The target's binding face poses two chemical problems at once. Its middle is greasy, lined with leucine, isoleucine, valine and phenylalanine, and water is a poor partner for such a surface. Around that patch sit charged residues, among them R2, E52, R80, D101 and E134. A binder has to find side chains for both settings, often only a few residues apart.

The target is a glyoxalase-like domain-containing protein from Bacillales, and its sequence may be one domain of a longer protein. The binder is a 66-residue minibinder. Its first helix, strands and second helix all contribute to the interface.

Target sequence: MRIDHLVVNIDKKYQTDKTAIQSVRNTGLPYEPKWGKGTKGFKASNIWIGNEYLEMIHLLKNDGGGWKAEWVEKYNKGHRGLICLMLDVDDLDKIYEEMIDTNITNPQYLQFKWGLGLFTKTMPWRNSYFPFFEGVPLQIGLQHR

Starting binder sequence: MTISPASVELLRRAAESDDPSVLEVPVRDARGGSPPRIVRFPMDGGIRRLKQMLAASDILAEALRS

Backbone model:
Amino acid sequence: MRIDHLVVNIDKKYQTDKTAIQSVRNTGLPYEPKWGKGTKGFKASNIWIGNEYLEMIHLLKNDGGGWKAEWVEKYNKGHRGLICLMLDVDDLDKIYEEMIDTNITNPQYLQFKWGLGLFTKTMPWRNSYFPFFEGVPLQIGLQHR
Amino acid sequence: MTISPASVELLRRAAESDDPSVLEVPVRDARGGSPPRIVRFPMDGGIRRLKQMLAASDILAEALRS
């Protein structure tokens, strides 16, 4: 398994406000927020550190516009910071079968709504997720490209 | 805004396993009431990268404090 990325809940200002964006850049992190990434319900901006990245997310709508429901719930309750470690795997079906007693979710393609919710885009990869850890707002996800 | 350090600490402890090539993660059994079982993720040299990414997340968390 290899690290694919970390998912981080952030406030909107770190994607839109020049002073807040600069405060992230002042740490030395190579932050370049991009407008229009994501759906109408959420927006992503990435910090690339070699071949791995921090995926920084804020919600544009309370329902998240097709973003992962448990992540939307935690965001709306005020969670900010690290919420997910995404690992890249070679054989997700095999890992799912070996770990089914952990309540790992069935491997599924990622789907997002766009075009006023009339269209669904299916991404060309599958994810599975372990349950959230007790008392910690963190989840491990597995991705098979 | 409150940024919980617990998520980073969980992953940092999981990365400090006796085997430096393996991430050891406490995962709850589906039935509940049992102690968490340790799931072993073979990282194939990815533990150093995880530690670097967690350090970057800490730097980001510092910048996100108002």
């Amino acid at each position: 398994m290899r690290i694919d990325h970390l998912v981080v809940n952030i406030d909107k200002k770190y994607q839109t406000d020049k002073t807040a964006i600069q405060s992230v850049r002042n740490t030395g992190l190579p932050y370049e927020p991009k407008w229009g990434k994501g759906t109408k319900g959420f927006k992503a901006s990435n910090i690339w550190i070699g071949n791995e990245y921090l995926e920084m997310i804020h919600l544009l709508k309370n329902d998240g516009g097709g973003w992962k429901a448990e992540w939307v719930e935690k965001y709306n309750k005020g969670h900010r910071g690290l919420i997910c470690l995404m690992l890249d795997v070679d054989d997700l079906d095999k890992i799912y079968e070996e770990m089914i007693d952990t309540n790992i979710t069935n491997p599924q393609y990622l789907q997002f709504k766009w075009g006023l919710g009339l269209f669904t885009k299916t991404m060309p990869w599958r994810n599975s997720y372990f349950p959230f850890f007790e008392g910690v707002p963190l989840q491990i996800g597995l991705q098979h490209r | 805004m409150t940024i919980s350090p617990a998520s980073v600490e969980l992953l940092r402890r999981a990365a400090e396993s006796d085997d430096p090539s393996v991430l050891e993660v406490p995962v709850r059994d589906a039935r509940g009431g049992s102690p968490p079982r340790i799931v072993r993720f073979p990282m194939d040299g990815g533990i150093r990268r995880l530690k670097q990414m967690l350090a970057a997340s800490d730097i980001l968390a510092e910048a996100l404090r108002s």

Every structure and every binding outcome below was computed by a prediction model, not measured in a lab. Whether any of these designs really binds is unknown. Each mutant is compared with the reference, meaning the best design so far, which at first is the starting design.

### V25D on the first strand

V25 sits on the binder's first strand, where it packed against the target's F133 and I140. The mutation replaced this oily side chain with a negatively charged one. In simulations of the complex, the V25D mutant was predicted to bind far less favorably than the reference, which stayed in place. No reliable contacts could be modelled for D25. The likely reason is that a charged group is costly to bury between a phenylalanine and an isoleucine.

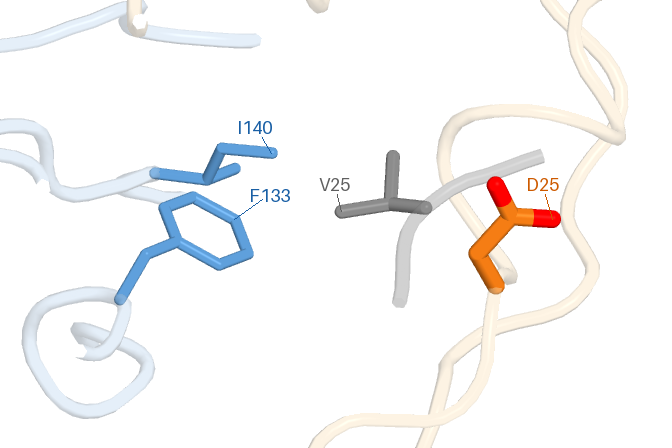
V25D laid onto the earlier design's pose, with the old side chain in gray, the new one in orange, and the target's F133 and I140 in blue. Here and below, any dashes link polar atoms that lie close in one sampled model; some don't hold up in repeat predictions, and the text doesn't count them.

### T2E and L23V together

T2, in the binder's N-terminal loop, only grazed the target's G78 and R80. L23, on the first strand, lightly touched the target's L85. This mutant made the first residue acidic and trimmed the second. Set against the reference, it was predicted to be a weaker binder, so neither mutation was kept. Neither new residue had a dependable modelled contact. An acid near R80 might have been expected to help, so the contacts don't explain the result, and the two effects can't be separated.

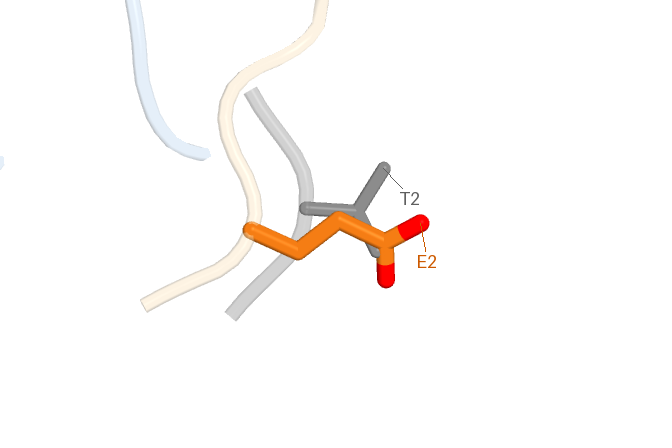
T2E in close-up, with no target residue near enough to be drawn.

### S7L and L60M together

S7, on the first helix, used its side chain to hydrogen-bond to the backbone of the target's L82 and P137, and packed on L82 and L138. L60, on the second helix, packed on the target's V8, V24 and M56. Predicted binding with S7L and L60M worsened sharply, and the reference stood. Neither new side chain could be placed with confidence. Leucine cannot make serine's hydrogen bonds, which may have contributed, but the pair leaves the blame unassigned.

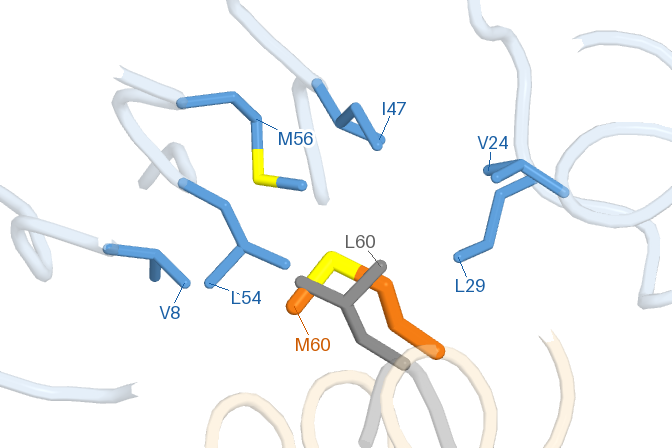
L60M in close-up, with the target's V8, V24, L29, I47, L54 and M56.

### R65A near the C-terminus

R65 lies at the end of the second helix, where it made only slight contact with the target's Y14. Alanine removed its length and its positive charge. With R65A, the predicted affinity of the binder for the target stayed about where it was, and the reference was not replaced. A65 had no lasting contact with the target. The arginine probably had little to lose, having touched so little.

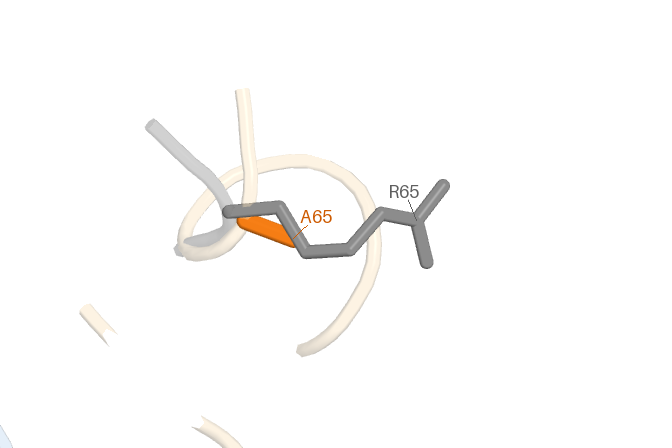
R65A in close-up, with no target residue near enough to be drawn.

### A56L on the second helix

A56 faces the target from the second helix, its small side chain resting on I49. Leucine is also oily, but bulkier. The binder with A56L was predicted to underperform the reference, so alanine stayed. L56 kept the contact with the target's I49 and added L29, while the neighboring M53 lost its packing on I49 and Y53. The extra bulk probably disturbed a fit that was already close.

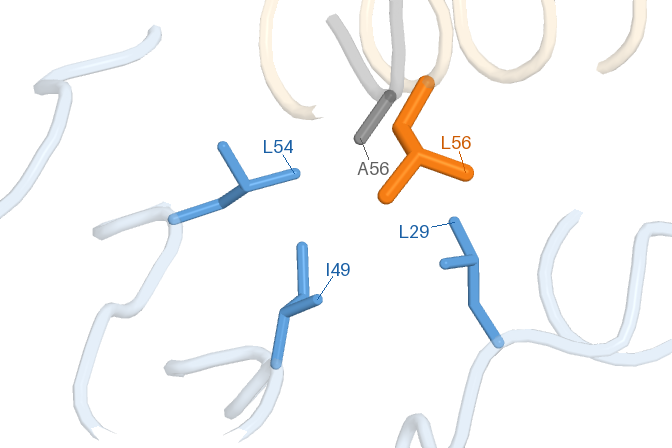
A56L in close-up, with the target's L29, I49 and L54.

### Q52R on the second helix

Q52 had no lasting contact with the target, although it lies on the same helix as R49, which already paired with the target's E52. The mutation put a second arginine nearby. In simulations of the complex, the Q52R mutant was predicted to bind more favorably than the reference and replaced it. R52 formed a salt bridge with the target's E52 and packed on I49. Opposite charges probably account for much of the gain, though contacts around M43, D44, R49 and L50 shifted too.

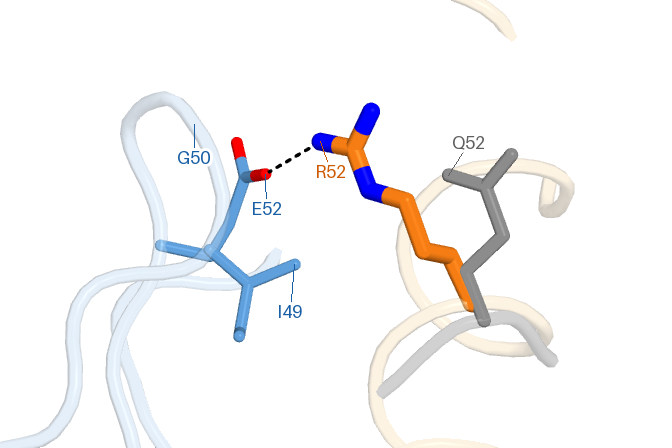
Q52R in close-up, with the target's I49, G50 and E52.

### F41N on the second strand

F41 had one of the binder's widest sets of contacts, packing against the target's M1, L87, M99, F130 and I140. Asparagine is smaller and polar. Set against the reference, which now carried Q52R, the F41N mutant was predicted to be a far weaker binder, and it was dropped. No trustworthy contacts were modelled for N41. A small polar side chain probably cannot replace a large aromatic ring among such oily neighbors.

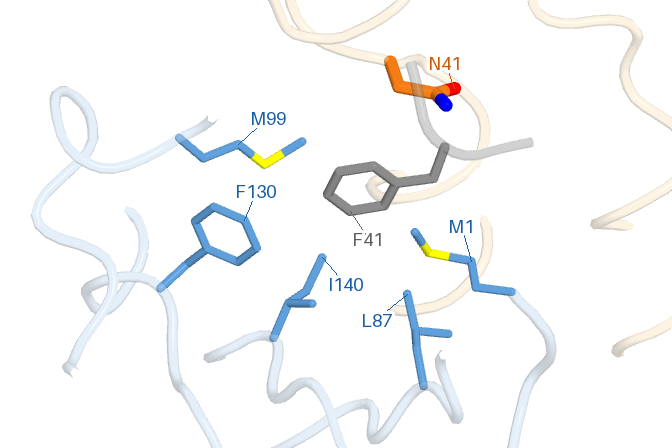
F41N laid onto the earlier design's pose, with the target's M1, L87, M99, F130 and I140.

### V25W and A63Q together

This mutant returned to V25, still packed on the target's F133 and I140, and also changed A63, which rested on the target's V24 from the second helix. Tryptophan kept position 25 oily but made it much larger, while glutamine made position 63 longer and polar. Predicted binding with V25W and A63Q worsened greatly, and the reference was unchanged. Neither new residue had a confident contact. Tryptophan may be too large for valine's place, but A63Q could share the cost.

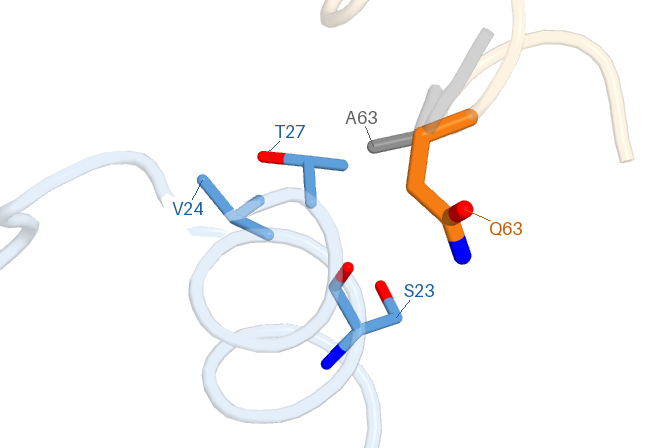
A63Q in close-up, with the target's S23, V24 and T27.

### S21H in a binder loop

S21 sits in the loop before the first strand and had no lasting contact with the target. Histidine is larger and aromatic. With S21H, the predicted affinity of the binder for the target rose, and the mutation was carried forward beside Q52R. H21 itself still made no steady contact. The only recorded gain was nearby, where the binder's P26 now packed on the target's F133. That is too little to explain the improvement with confidence.

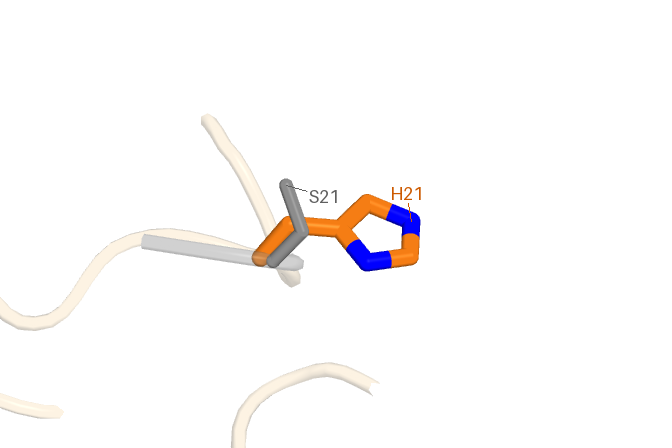
S21H in close-up, with no target residue near enough to be drawn.

### M53L and S57M together

M53 packed on the target's I3, L6, I49, E52, Y53 and L54. S57, one helical turn along, only brushed L6 and L54. The mutant swapped the first side chain for a more compact oily one and gave the second a long, oily one. The binder with M53L and S57M was predicted to outbind the reference, and both mutations were kept. L53 held on to the target's L6, I49 and E52, while M57 packed on L6, V8, L54 and L82. The added oily contact at 57 probably helped, but the two were never tested apart.

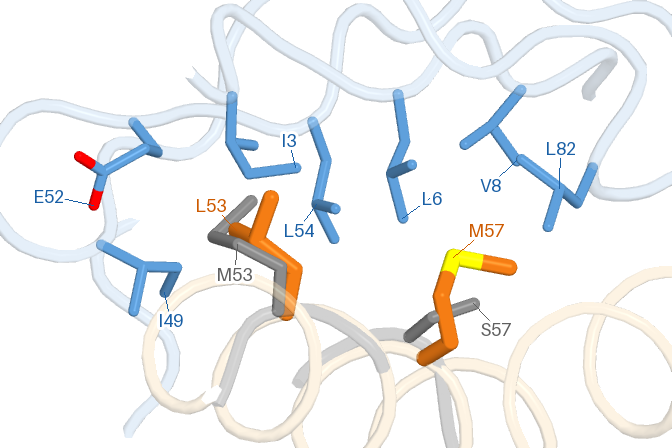
M53L and S57M in close-up, with the target's I3, L6, V8, I49, E52, L54 and L82.

### A6K on the first helix

A6 packed on the target's V136. Lysine added a long chain with a positive charge at its tip. In simulations of the complex, the A6K mutant was predicted to bind about as favorably as the reference, which was retained. K6 still packed on V136. The oily stretch of lysine's side chain could plausibly stand in for alanine while its charge stayed in water.

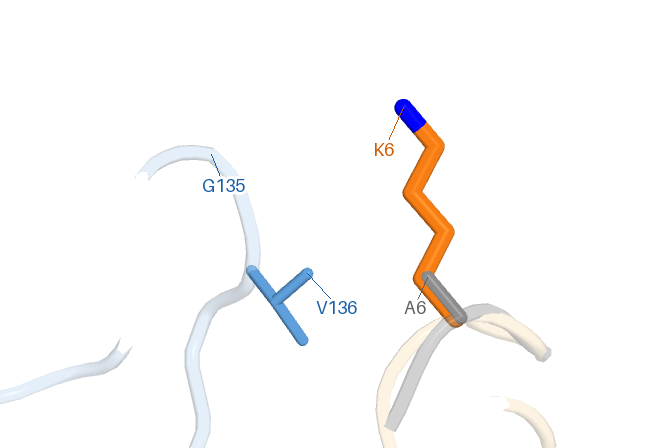
A6K in close-up, with the target's G135 and V136.

### R28A in the loop after the first strand

In the starting design R28 had a salt bridge with the target's E134, but in the current reference it only lightly touched D101, T102, F132 and E134. Alanine removed the charge. Set against the reference, the R28A mutant was predicted to be a roughly equivalent binder, and it was not adopted. A28 still skimmed D101 and T102. So loose an arginine was probably contributing little.

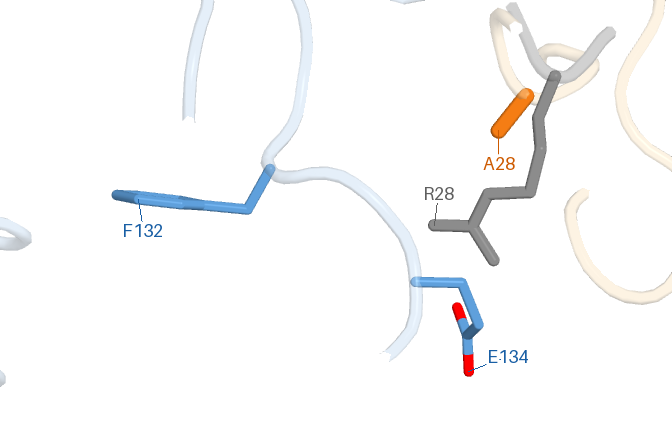
R28A in close-up, with the target's F132 and E134.

### L11W and A63W together

L11, on the first helix, packed on the target's L85 and L138. A63, on the second, lightly touched S23, V24 and T27. Both became tryptophan. Predicted binding with L11W and A63W worsened, so the reference kept L11 and A63. W63 packed on the target's S23, N26 and T27 and hydrogen-bonded to the backbone of S23, but W11 had no lasting contact. The binder's M1 also lost its packing on I10, D11 and Y14. Tryptophan's bulk may have cost more than it gained, though which one mattered is unclear.

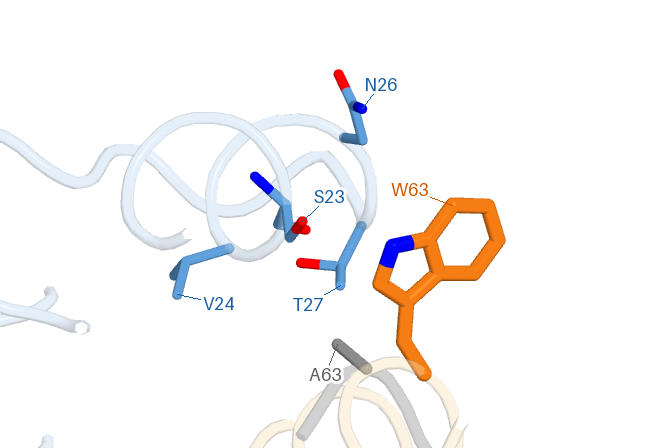
A63W in close-up, with the target's S23, V24, N26 and T27.

### R31S and A55D together

Neither R31, in a binder loop, nor A55, on the second helix, had a steady contact with the target. The mutant removed a positive charge at one and added a negative charge at the other. With R31S and A55D, the predicted affinity of the binder for the target stayed about level, and neither was carried forward. S31 and D55 also made no lasting contact, which fits positions that lie off the interface.

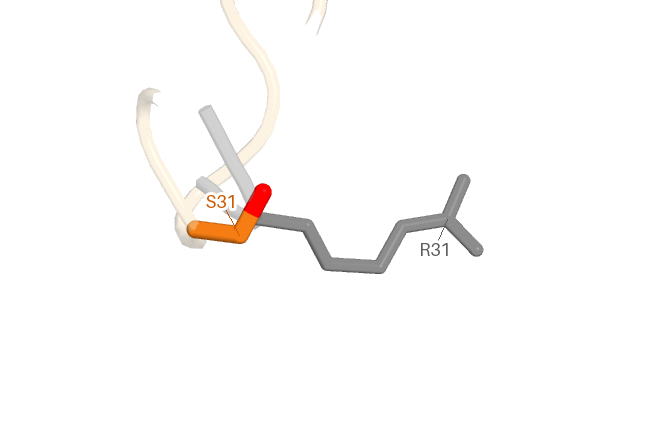
R31S in close-up, with no target residue near enough to be drawn.

### S7D on the first helix

S7 still hydrogen-bonded through its side chain to the backbone of the target's L82 and P137. Aspartate is also small, but negatively charged. The binder with S7D was predicted to underperform the reference, so serine remained. D7 packed on the target's L82, P137 and L138, but both hydrogen bonds were gone. Losing them, with a charge now set among oily residues, is the likely reason.

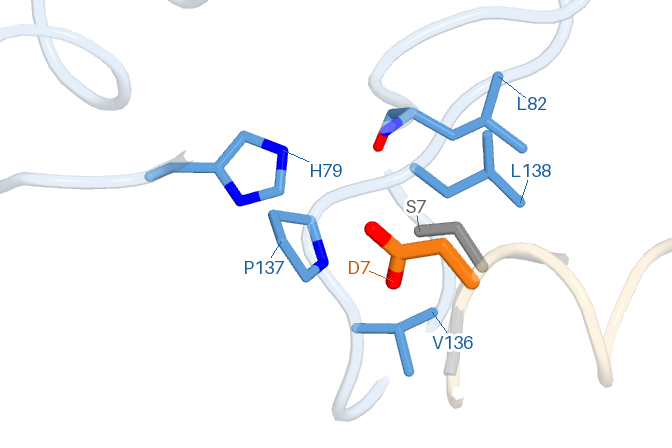
S7D in close-up, with the target's H79, L82, V136, P137 and L138.

### R37K on the second strand

R37 formed a salt bridge with the target's D101. Lysine keeps the positive charge but has a different head group. In simulations of the complex, the R37K mutant was predicted to bind less favorably than the reference, which kept its arginine. K37 still paired with D101. Arginine's broader charged group may suit this spot better, although S7 also lost its hydrogen bond to the backbone of P137, so the salt bridge may not be the whole story.

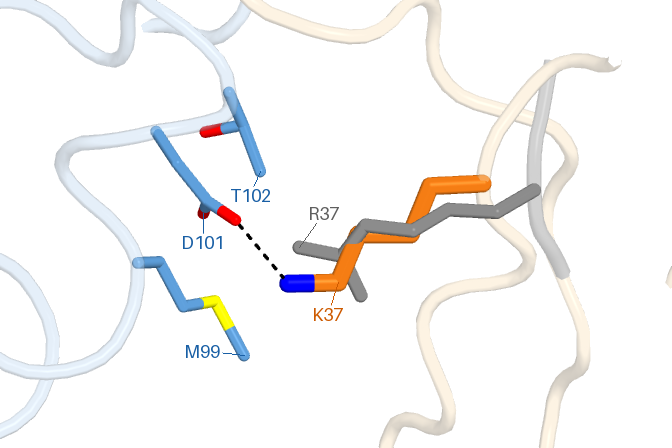
R37K in close-up, with the target's M99, D101 and T102.

### The best design and what this target wants

The best design carries Q52R, S21H, M53L and S57M, and is predicted to bind far better than the starting one.

Final binder sequence: MTISPASVELLRRAAESDDPHVLEVPVRDARGGSPPRIVRFPMDGGIRRLKRLLAAMDILAEALRS

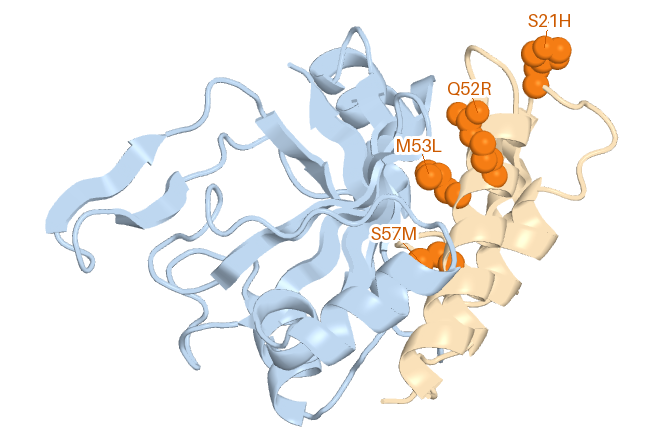
The whole final complex, with the target in pale blue, the binder in pale orange, and the side chains that differ from the start as orange spheres.

The predictions favor a binder that fills the target's greasy center and answers the charges at its rim. F41 should stay large and oily, since asparagine was very costly there. Position 25 wants an oily side chain and probably a modest one: aspartate fared very badly, and tryptophan did too, though alongside A63Q. On the second helix, leucine at 53 with methionine at 57 is favored as a pair, while position 56 is best kept small.

At the rim, arginine at 52 suits the target's E52, and arginine at 37 is preferred to lysine opposite D101. S7 is best left as a small, uncharged hydrogen-bonding residue. Aspartate did worse there, and leucine fared badly in a pair.

Positions 6, 28 and 65 tolerated their single changes, so they may offer room for other design goals. Histidine at 21 is favored for reasons the contacts don't show. Above all, the predictions advise against burying charged or polar groups in the oily center, and against assuming that a bulkier side chain strengthens predicted binding just because it touches more.